Designing a minibinder against a Flavobacteriaceae polyketide cyclase family protein

The target is a Flavobacteriaceae protein of the polyketide cyclase/dehydrase and lipid transport family, possibly a single domain of it. The site comprises an exposed strand near its N-terminus, neighbouring strands, a helix and the C-terminal tail.

Target sequence: MNEQDYKDWRVVQSVELGATAEQVWDVIGGFYTIHKWHPDITQLDVINDQTDTRQLRRLLTFPGQPQAIEELVSMDNANHHYRYKWHWGEWGEAIHKYYSDLRVIDVKGGTSIVQWVATFYYKEDAISEFYQRGFDELLKLFPLVKESANTI

Starting 64-residue binder: LKLGEDHTKEEIVEAARRGELLRHEVVVAIEVFGLDPSLADNAPSSSRTSQQIIPGDKLKIIRR

This is the structural model for those sequences.
């Protein structure tokens, strides 16, 4: 494999939603429930580590795409943030050092901002369209009413 | 500000002050550049999503 065109990427997908961070986190904050809201994911299986107490992993099934296993690095429910990394899959053989953060931040006035961050070493942006499709679904669930021309 | 191009911290701050950036874009810039959180106070809210690419010490914004 020739990696001469690889570079480090840091990409943030972001959106403002018409709900509080707690309301949004109730939907997206479960490491084992991403398939319930992200439209690309048709099945999620919990991968039990037989002997290791810290290996919390999800096996993700996508229509027409290779499966992936991701591992939870940290979960902070109080601050609406979890971080995870790539564990196994065909994409991980080509994409290196993949880490991701999903975070929801309260905004004055009762809206919130979701940030979905990826860092990786690869030749191109392999992630942003997947994140965007998730955000398209969240906008349907939590539409931003303030876009109207009345208050704020 | 030219969406889709790399901009310095100073260019991003000035664009935010002119009201050219969406609130969630300003929040990302605050985190990336260590800026005063009050920069986001008057930024407009919008349901448009954004992708921010961070090549080193610059920021590129792409809106859907």
């Amino acid at each position: 494999m020739n990696e001469q065109d690889y570079k480090d990427w840091r990409v943030v997908q972001s959106v403002e939603l018409g709900a509080t961070a707690e309301q949004v986190w109730d939907v997206i904050g479960g490491f084992y429930t991403i398939h319930k809201w992200h439209p690309d994911i048709t099945q999620l299986d919990v991968i039990n580590d037989q002997t290791d107490t810290r290996q919390l992993r999800r096996l993700l099934t996508f229509p027409g795409q290779p499966q992936a296993i991701e591992e939870l690095v940290s979960m902070d429910n109080a601050n609406h943030h979890y971080r995870y990394k790539w564990h196994w899959g065909e994409w991980g053989e080509a994409i290196h050092k993949y880490y991701s953060d999903l975070r929801v931040i309260d905004v004055k006035g009762g809206t919130s901002i979701v940030q979905w961050v990826a860092t990786f070493y690869y030749k191109e942006d392999a992630i942003s369209e997947f994140y965007q499709r998730g955000f398209d679904e969240l906008l349907k669930l939590f539409p931003l009413v303030k876009e109207s021309a009345n208050t704020i | 500000l030219k969406l889709g191009e790399d901009h310095t911290k100073e260019e991003i701050v000035e664009a935010a002050r002119r009201g050219e950036l969406l609130r969630h874009e300003v929040v990302v810039a605050i985190e990336v550049f260590g800026l005063d959180p009050s920069l986001a106070d008057n930024a407009p809210s919008s349901s448009r999503t954004s992708q921010q690419i961070i090549p080193g010490d610059k920021l590129k914004i792409i809106r859907r």

All structures and outcomes here are model predictions, untested by experiment. Each candidate is made from the best design so far, and its substitutions are carried forward only if predicted binding improves.

The first candidate has alanine in place of Ile53, a binder strand residue resting on target Trp9. Computed binding goes down. Alanine only grazes target Arg10, and binder Arg64 loses its salt bridge to target Asp136. A methyl group is probably too short to cover the tryptophan ring.

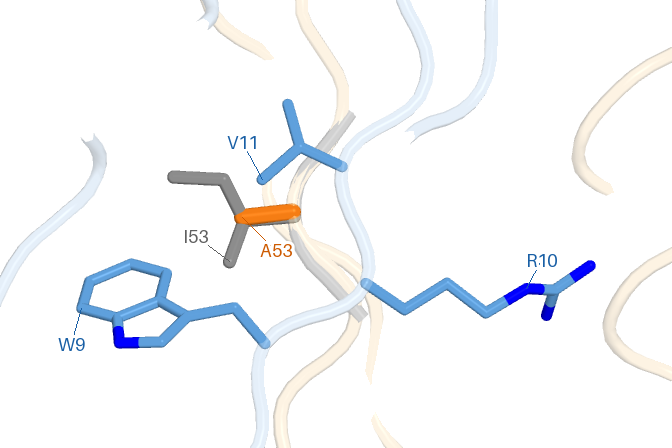
Alanine (new, orange) in place of Ile53 (old, gray), with target Trp9, Arg10 and Val11 (blue). These views use one predicted model apiece and draw its polar contacts as dashes; some don't hold up in repeat predictions, and the text doesn't count them.

Two binder loop positions change next: alanine in place of Leu22, which has no lasting target contact, and serine in place of Thr49, which lies against target Val15, Gln132 and Phe135 and hydrogen-bonds to Gln132. Predicted binding holds about level. Serine keeps the hydrogen bond and the Val15 contact, suggesting that threonine's extra methyl is dispensable here.

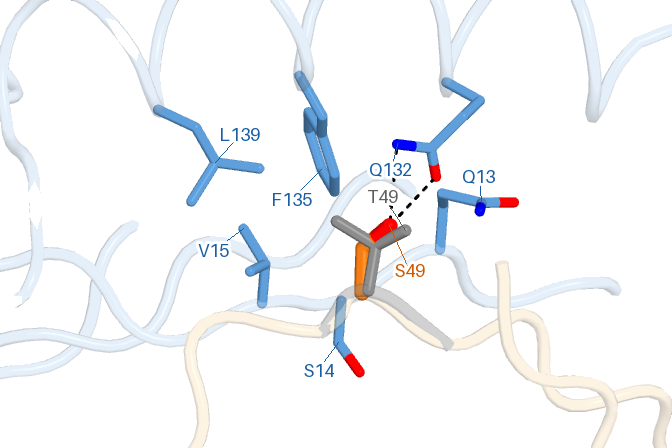
Serine in place of Thr49, with target Val15, Gln132 and Phe135.

Methionine in place of Leu1 alters the binder's N-terminus, which makes no persistent contact with the target. The modelled interaction gets stronger, and Met1 is kept. Methionine makes no lasting contact either, although binder Arg64 switches its salt bridge from target Asp136 to Glu129. The contacts offer no clear explanation for the gain.

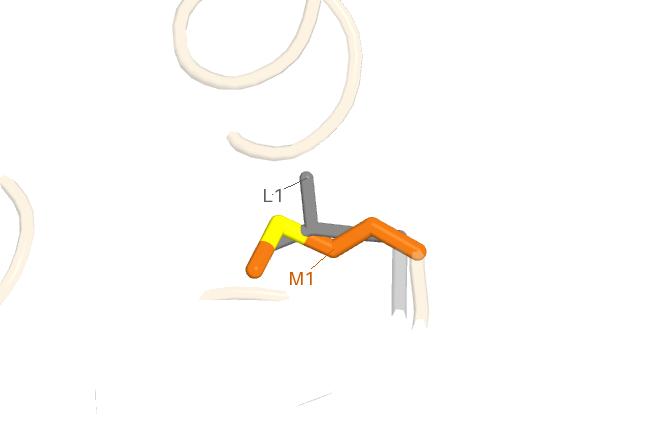
Methionine in place of Leu1, with no target residue near enough to draw.

In the binder's second helix, Arg23 forms a salt bridge with target Glu16 and leans on Val107. Phenylalanine in its place is predicted to impair binding. The ring touches target Val107 and Ile113, but that nonpolar contact apparently cannot repay the lost charge pair.

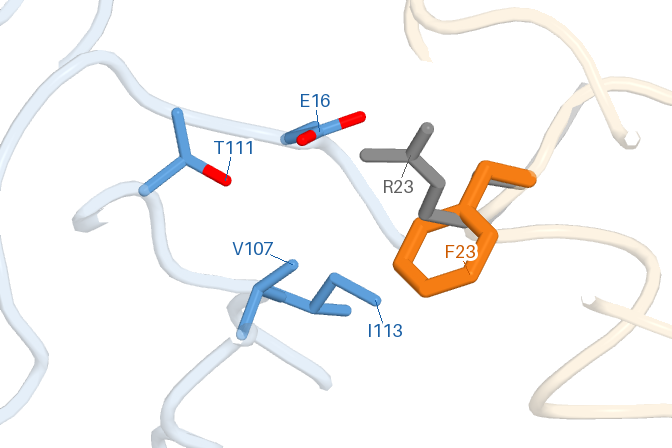
Phenylalanine in place of Arg23, with target Glu16, Val107 and Ile113.

Arginine in place of Gln51 changes a binder strand residue that hydrogen-bonds to target Asp125 and Ser128. Computed binding goes up, and Arg51 joins the best design so far. It keeps the Ser128 bond, lies against target Val11 and forms salt bridges with Asp125 and Glu129. A long, positive side chain seems well matched to this acidic patch.

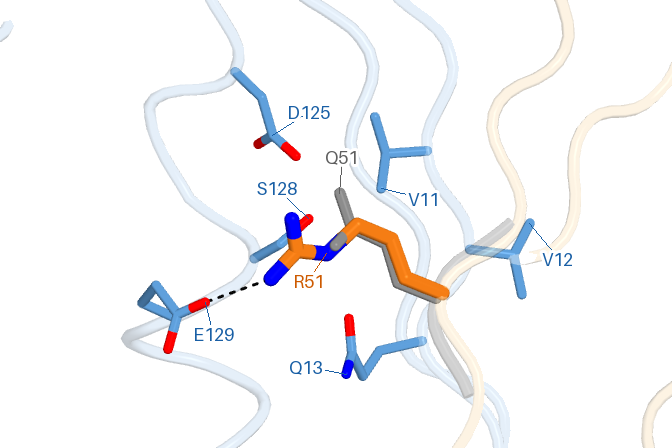
Arginine in place of Gln51, with target Val11, Asp125, Ser128 and Glu129.

Another candidate combines asparagine in place of His24 with glutamate in place of Ile54. The binder's histidine hydrogen-bonds to target Ser14 and fits against Ser14, Val15, Glu16 and Ile113, while the isoleucine meets target Arg10 through both backbone and side chain. The modelled interaction gets much weaker. Asn24 gains hydrogen bonds to Ser14 but leaves Glu16, Glu54 holds no lasting contact, and binder Gln52 loses its bond to Ser14. Either substitution could be responsible.

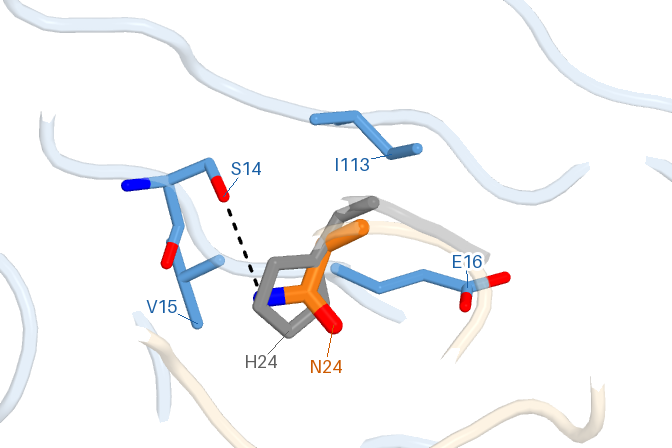
Asparagine in place of His24, with target Ser14, Val15, Glu16 and Ile113.

Aspartate in place of His24 changes that same helix position alone. It is predicted to diminish binding sharply, despite a new salt bridge between binder Asp41 and target Lys108. Like asparagine, aspartate bonds to target Ser14 but loses contact with Glu16. The histidine ring probably fills this space better, and Glu16 may also repel a negative charge.

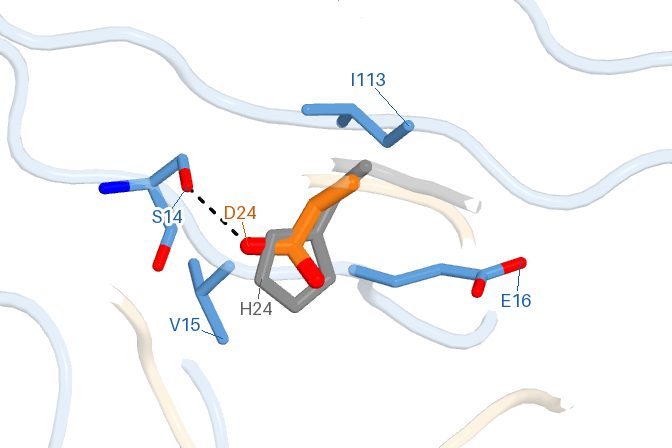
Aspartate in place of His24, with target Ser14, Val15, Glu16 and Ile113.

One helical turn along, binder Val28 sits against target Val12 and Gln115. With leucine in its place, the design is less likely to bind, by the model. Leucine touches only Val12, so the longer side chain appears to fit less well.

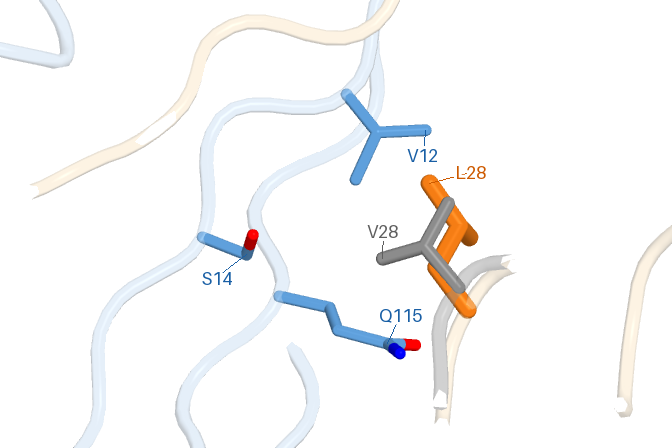
Leucine in place of Val28, with target Val12, Ser14 and Gln115.

Tryptophan in place of Ser45 comes together with tyrosine in place of Arg51. The binder's loop serine hydrogen-bonds to target Glu16 and the Ser148 backbone, and the arginine pairs with target Asp125 and Glu129. Computed binding goes down. Trp45 spreads over target Glu16, Glu147 and Ser148 but drops the Glu16 bond, while Tyr51 touches Gln13 and Ser128 without salt bridges. Binder Glu31 also loses a salt bridge to target Arg103. The missing charge pairs are a plausible cause, though neither substitution is isolated.

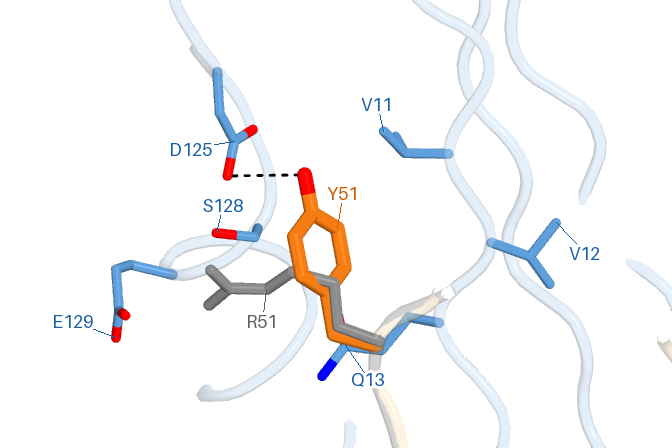
Tyrosine in place of Arg51, with target Gln13, Asp125, Ser128 and Glu129.

The next pairing is histidine in place of Val28, the neighbour of target Val12 and Gln115, and threonine in place of Pro44, a loop residue touching target Ala149. Predicted binding falls steeply. His28 keeps Val12 and hydrogen-bonds to target Arg10 but leaves Gln115, and Thr44 has no stable contact. Poor fit at position 28, a looser loop, or both may be involved.

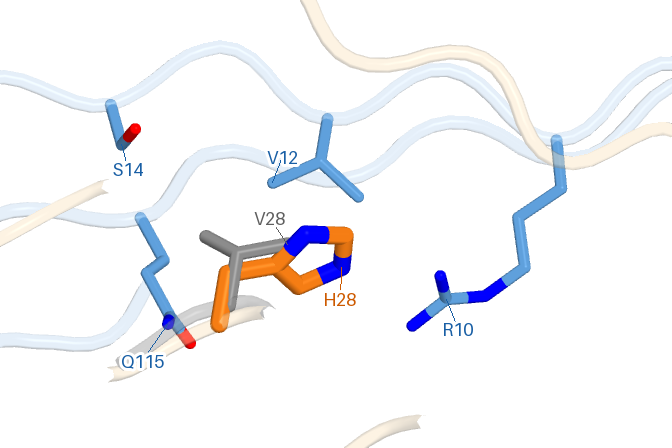
Histidine in place of Val28, with target Arg10, Val12 and Gln115.

Binder Ser50 pairs backbone to backbone with target Ser14. Phenylalanine in its place makes the design far less likely to bind, by the model, and no reliable bound arrangement emerges. The ring may be too bulky for the strands to meet, but without a trustworthy structure this remains conjecture.

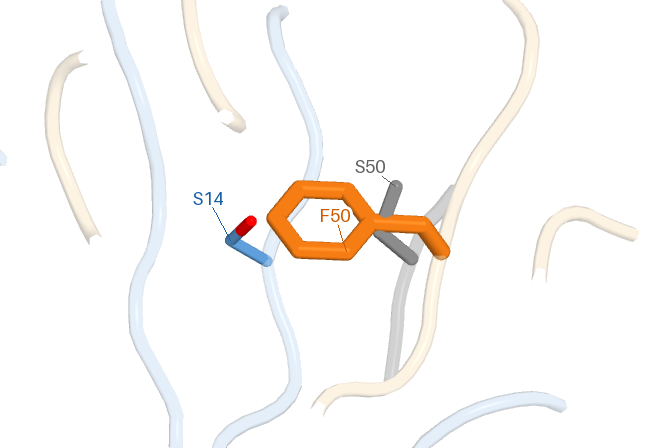
Phenylalanine in place of Ser50, with target Ser14.

Glycine in place of Ser50 removes the side chain at that same point of strand pairing. The modelled interaction gets far weaker. The binder shifts on the target, Gly50 has no lasting contact, and binder His24 and Thr49 lose target Glu16 and Phe135, respectively. Glycine's flexibility probably destabilizes the strand, showing how a side chain can matter even where the contact is through backbone.

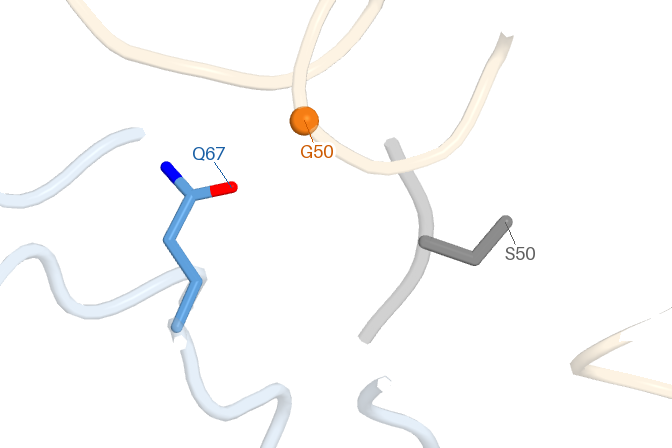
Glycine in place of Ser50, with target Gln67 and the earlier binder overlaid on this candidate's pose.

Glutamine in place of Val28 puts an amide where valine meets target Val12 and Gln115. Computed binding drops greatly. Glutamine still touches Val12 and hydrogen-bonds to Gln115, while binder Gln52 loses its bond to target Ser14. Taken with leucine and histidine, this suggests a position suited to a compact nonpolar residue.

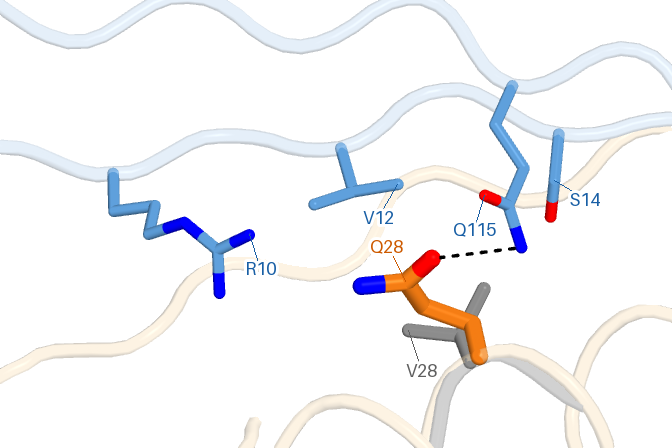
Glutamine in place of Val28, with target Val12, Ser14 and Gln115.

At the binder's C-terminus, Arg64 pairs with target Glu129 and rests on Gln132. Lysine in its place leaves the modelled interaction essentially unchanged, so arginine stays. Both contacts survive, implying that either positive side chain serves.

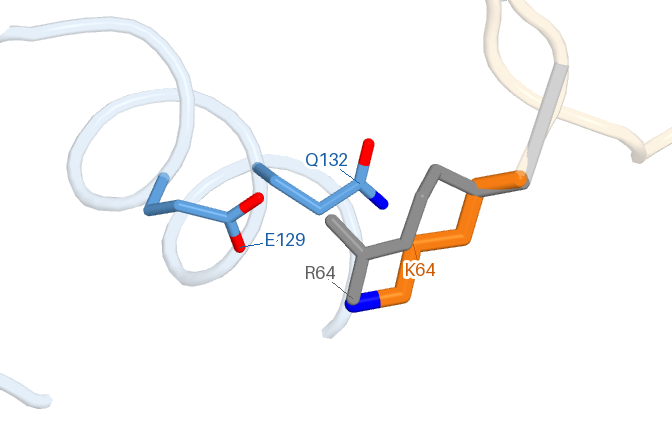
Lysine in place of Arg64, with target Glu129 and Gln132.

Lysine in place of Ser47 is combined with leucine in place of Gln52. The binder's serine hydrogen-bonds to target Glu147, and the glutamine bonds to target Ser14 and the Val12 backbone. The pair is predicted to boost binding, and both are carried forward. Lys47 lies along Glu147 and bonds to it through its own backbone, with no salt bridge. Leu52 retains only the backbone pairing, and binder Ile53 now also touches target Val11. Closer packing may explain the gain, which cannot be assigned to either substitution alone.

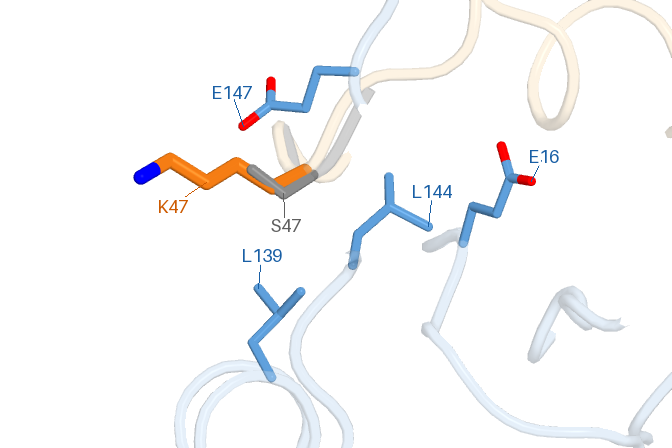
Lysine in place of Ser47, with target Glu16, Leu139, Leu144 and Glu147.

Glutamine in place of Asp41, in the binder's third helix, accompanies phenylalanine in place of Leu52. The aspartate only brushes target Lys108, while the leucine pairs with the target Val12 backbone. Computed binding goes down sharply. Gln41 makes no lasting contact, and Phe52 adds packing on target Val12 and Ser14. However, binder Ser45 loses its backbone pairing with target Ser148, and Lys47 leaves Glu147. Either substitution might have disturbed that loop.

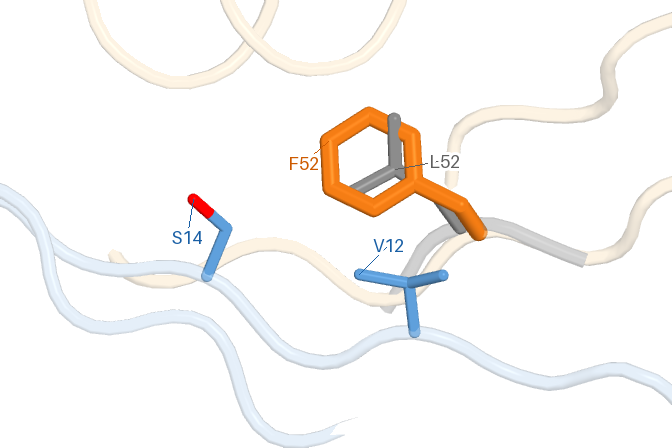
Phenylalanine in place of Leu52, with target Val12 and Ser14.

Phenylalanine in place of Glu20 changes a binder loop residue with no persistent target contact. Predicted binding is much the same, and glutamate is retained. The ring finds no stable partner either, which probably explains the indifference.

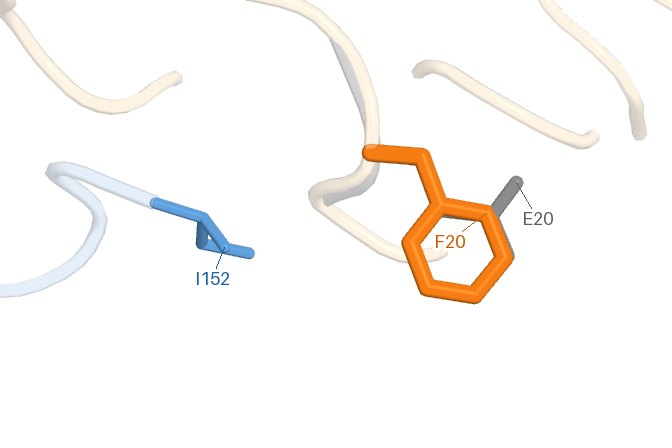
Phenylalanine in place of Glu20, with target Ile152.

The best design overall carries Met1, Lys47, Arg51 and Leu52. It is predicted to bind far better than the starting binder, with a confidently modelled interface.

Final sequence: MKLGEDHTKEEIVEAARRGELLRHEVVVAIEVFGLDPSLADNAPSSKRTSRLIIPGDKLKIIRR

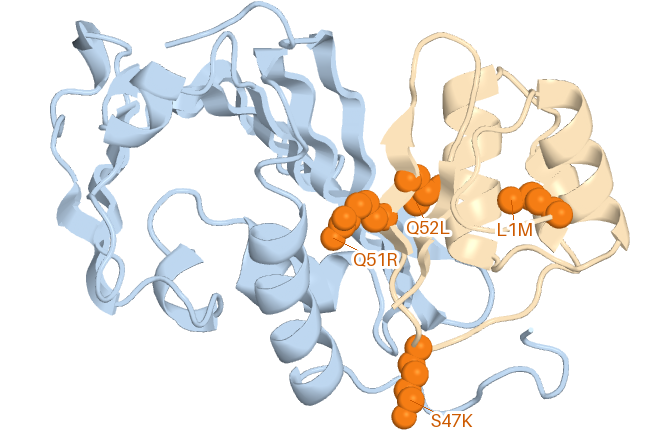
The final complex, with the target pale blue, the binder pale orange and the side chains that differ from the start as orange spheres.

For this target, the predictions favor a binder strand whose positions 50, 52 and 54 pair with the backbone of target Ser14, Val12 and Arg10. Along that strand, they favor serine at 50, arginine at 51 for the target's acidic patch, and a sizeable nonpolar residue at 53 to cover target Trp9. On the binder helix, they favor arginine at 23 opposite target Glu16, histidine at 24 over target Ser14, and compact valine at 28 against target Val12. Lys47 and Leu52 are favored as a pair, with the binder loop held against the target's tail, while position 49 tolerates serine and position 64 lysine. The predictions argue against glycine or a bulky ring at 50, an acid at 24, larger or polar residues at 28, and trading salt bridges for aromatic packing.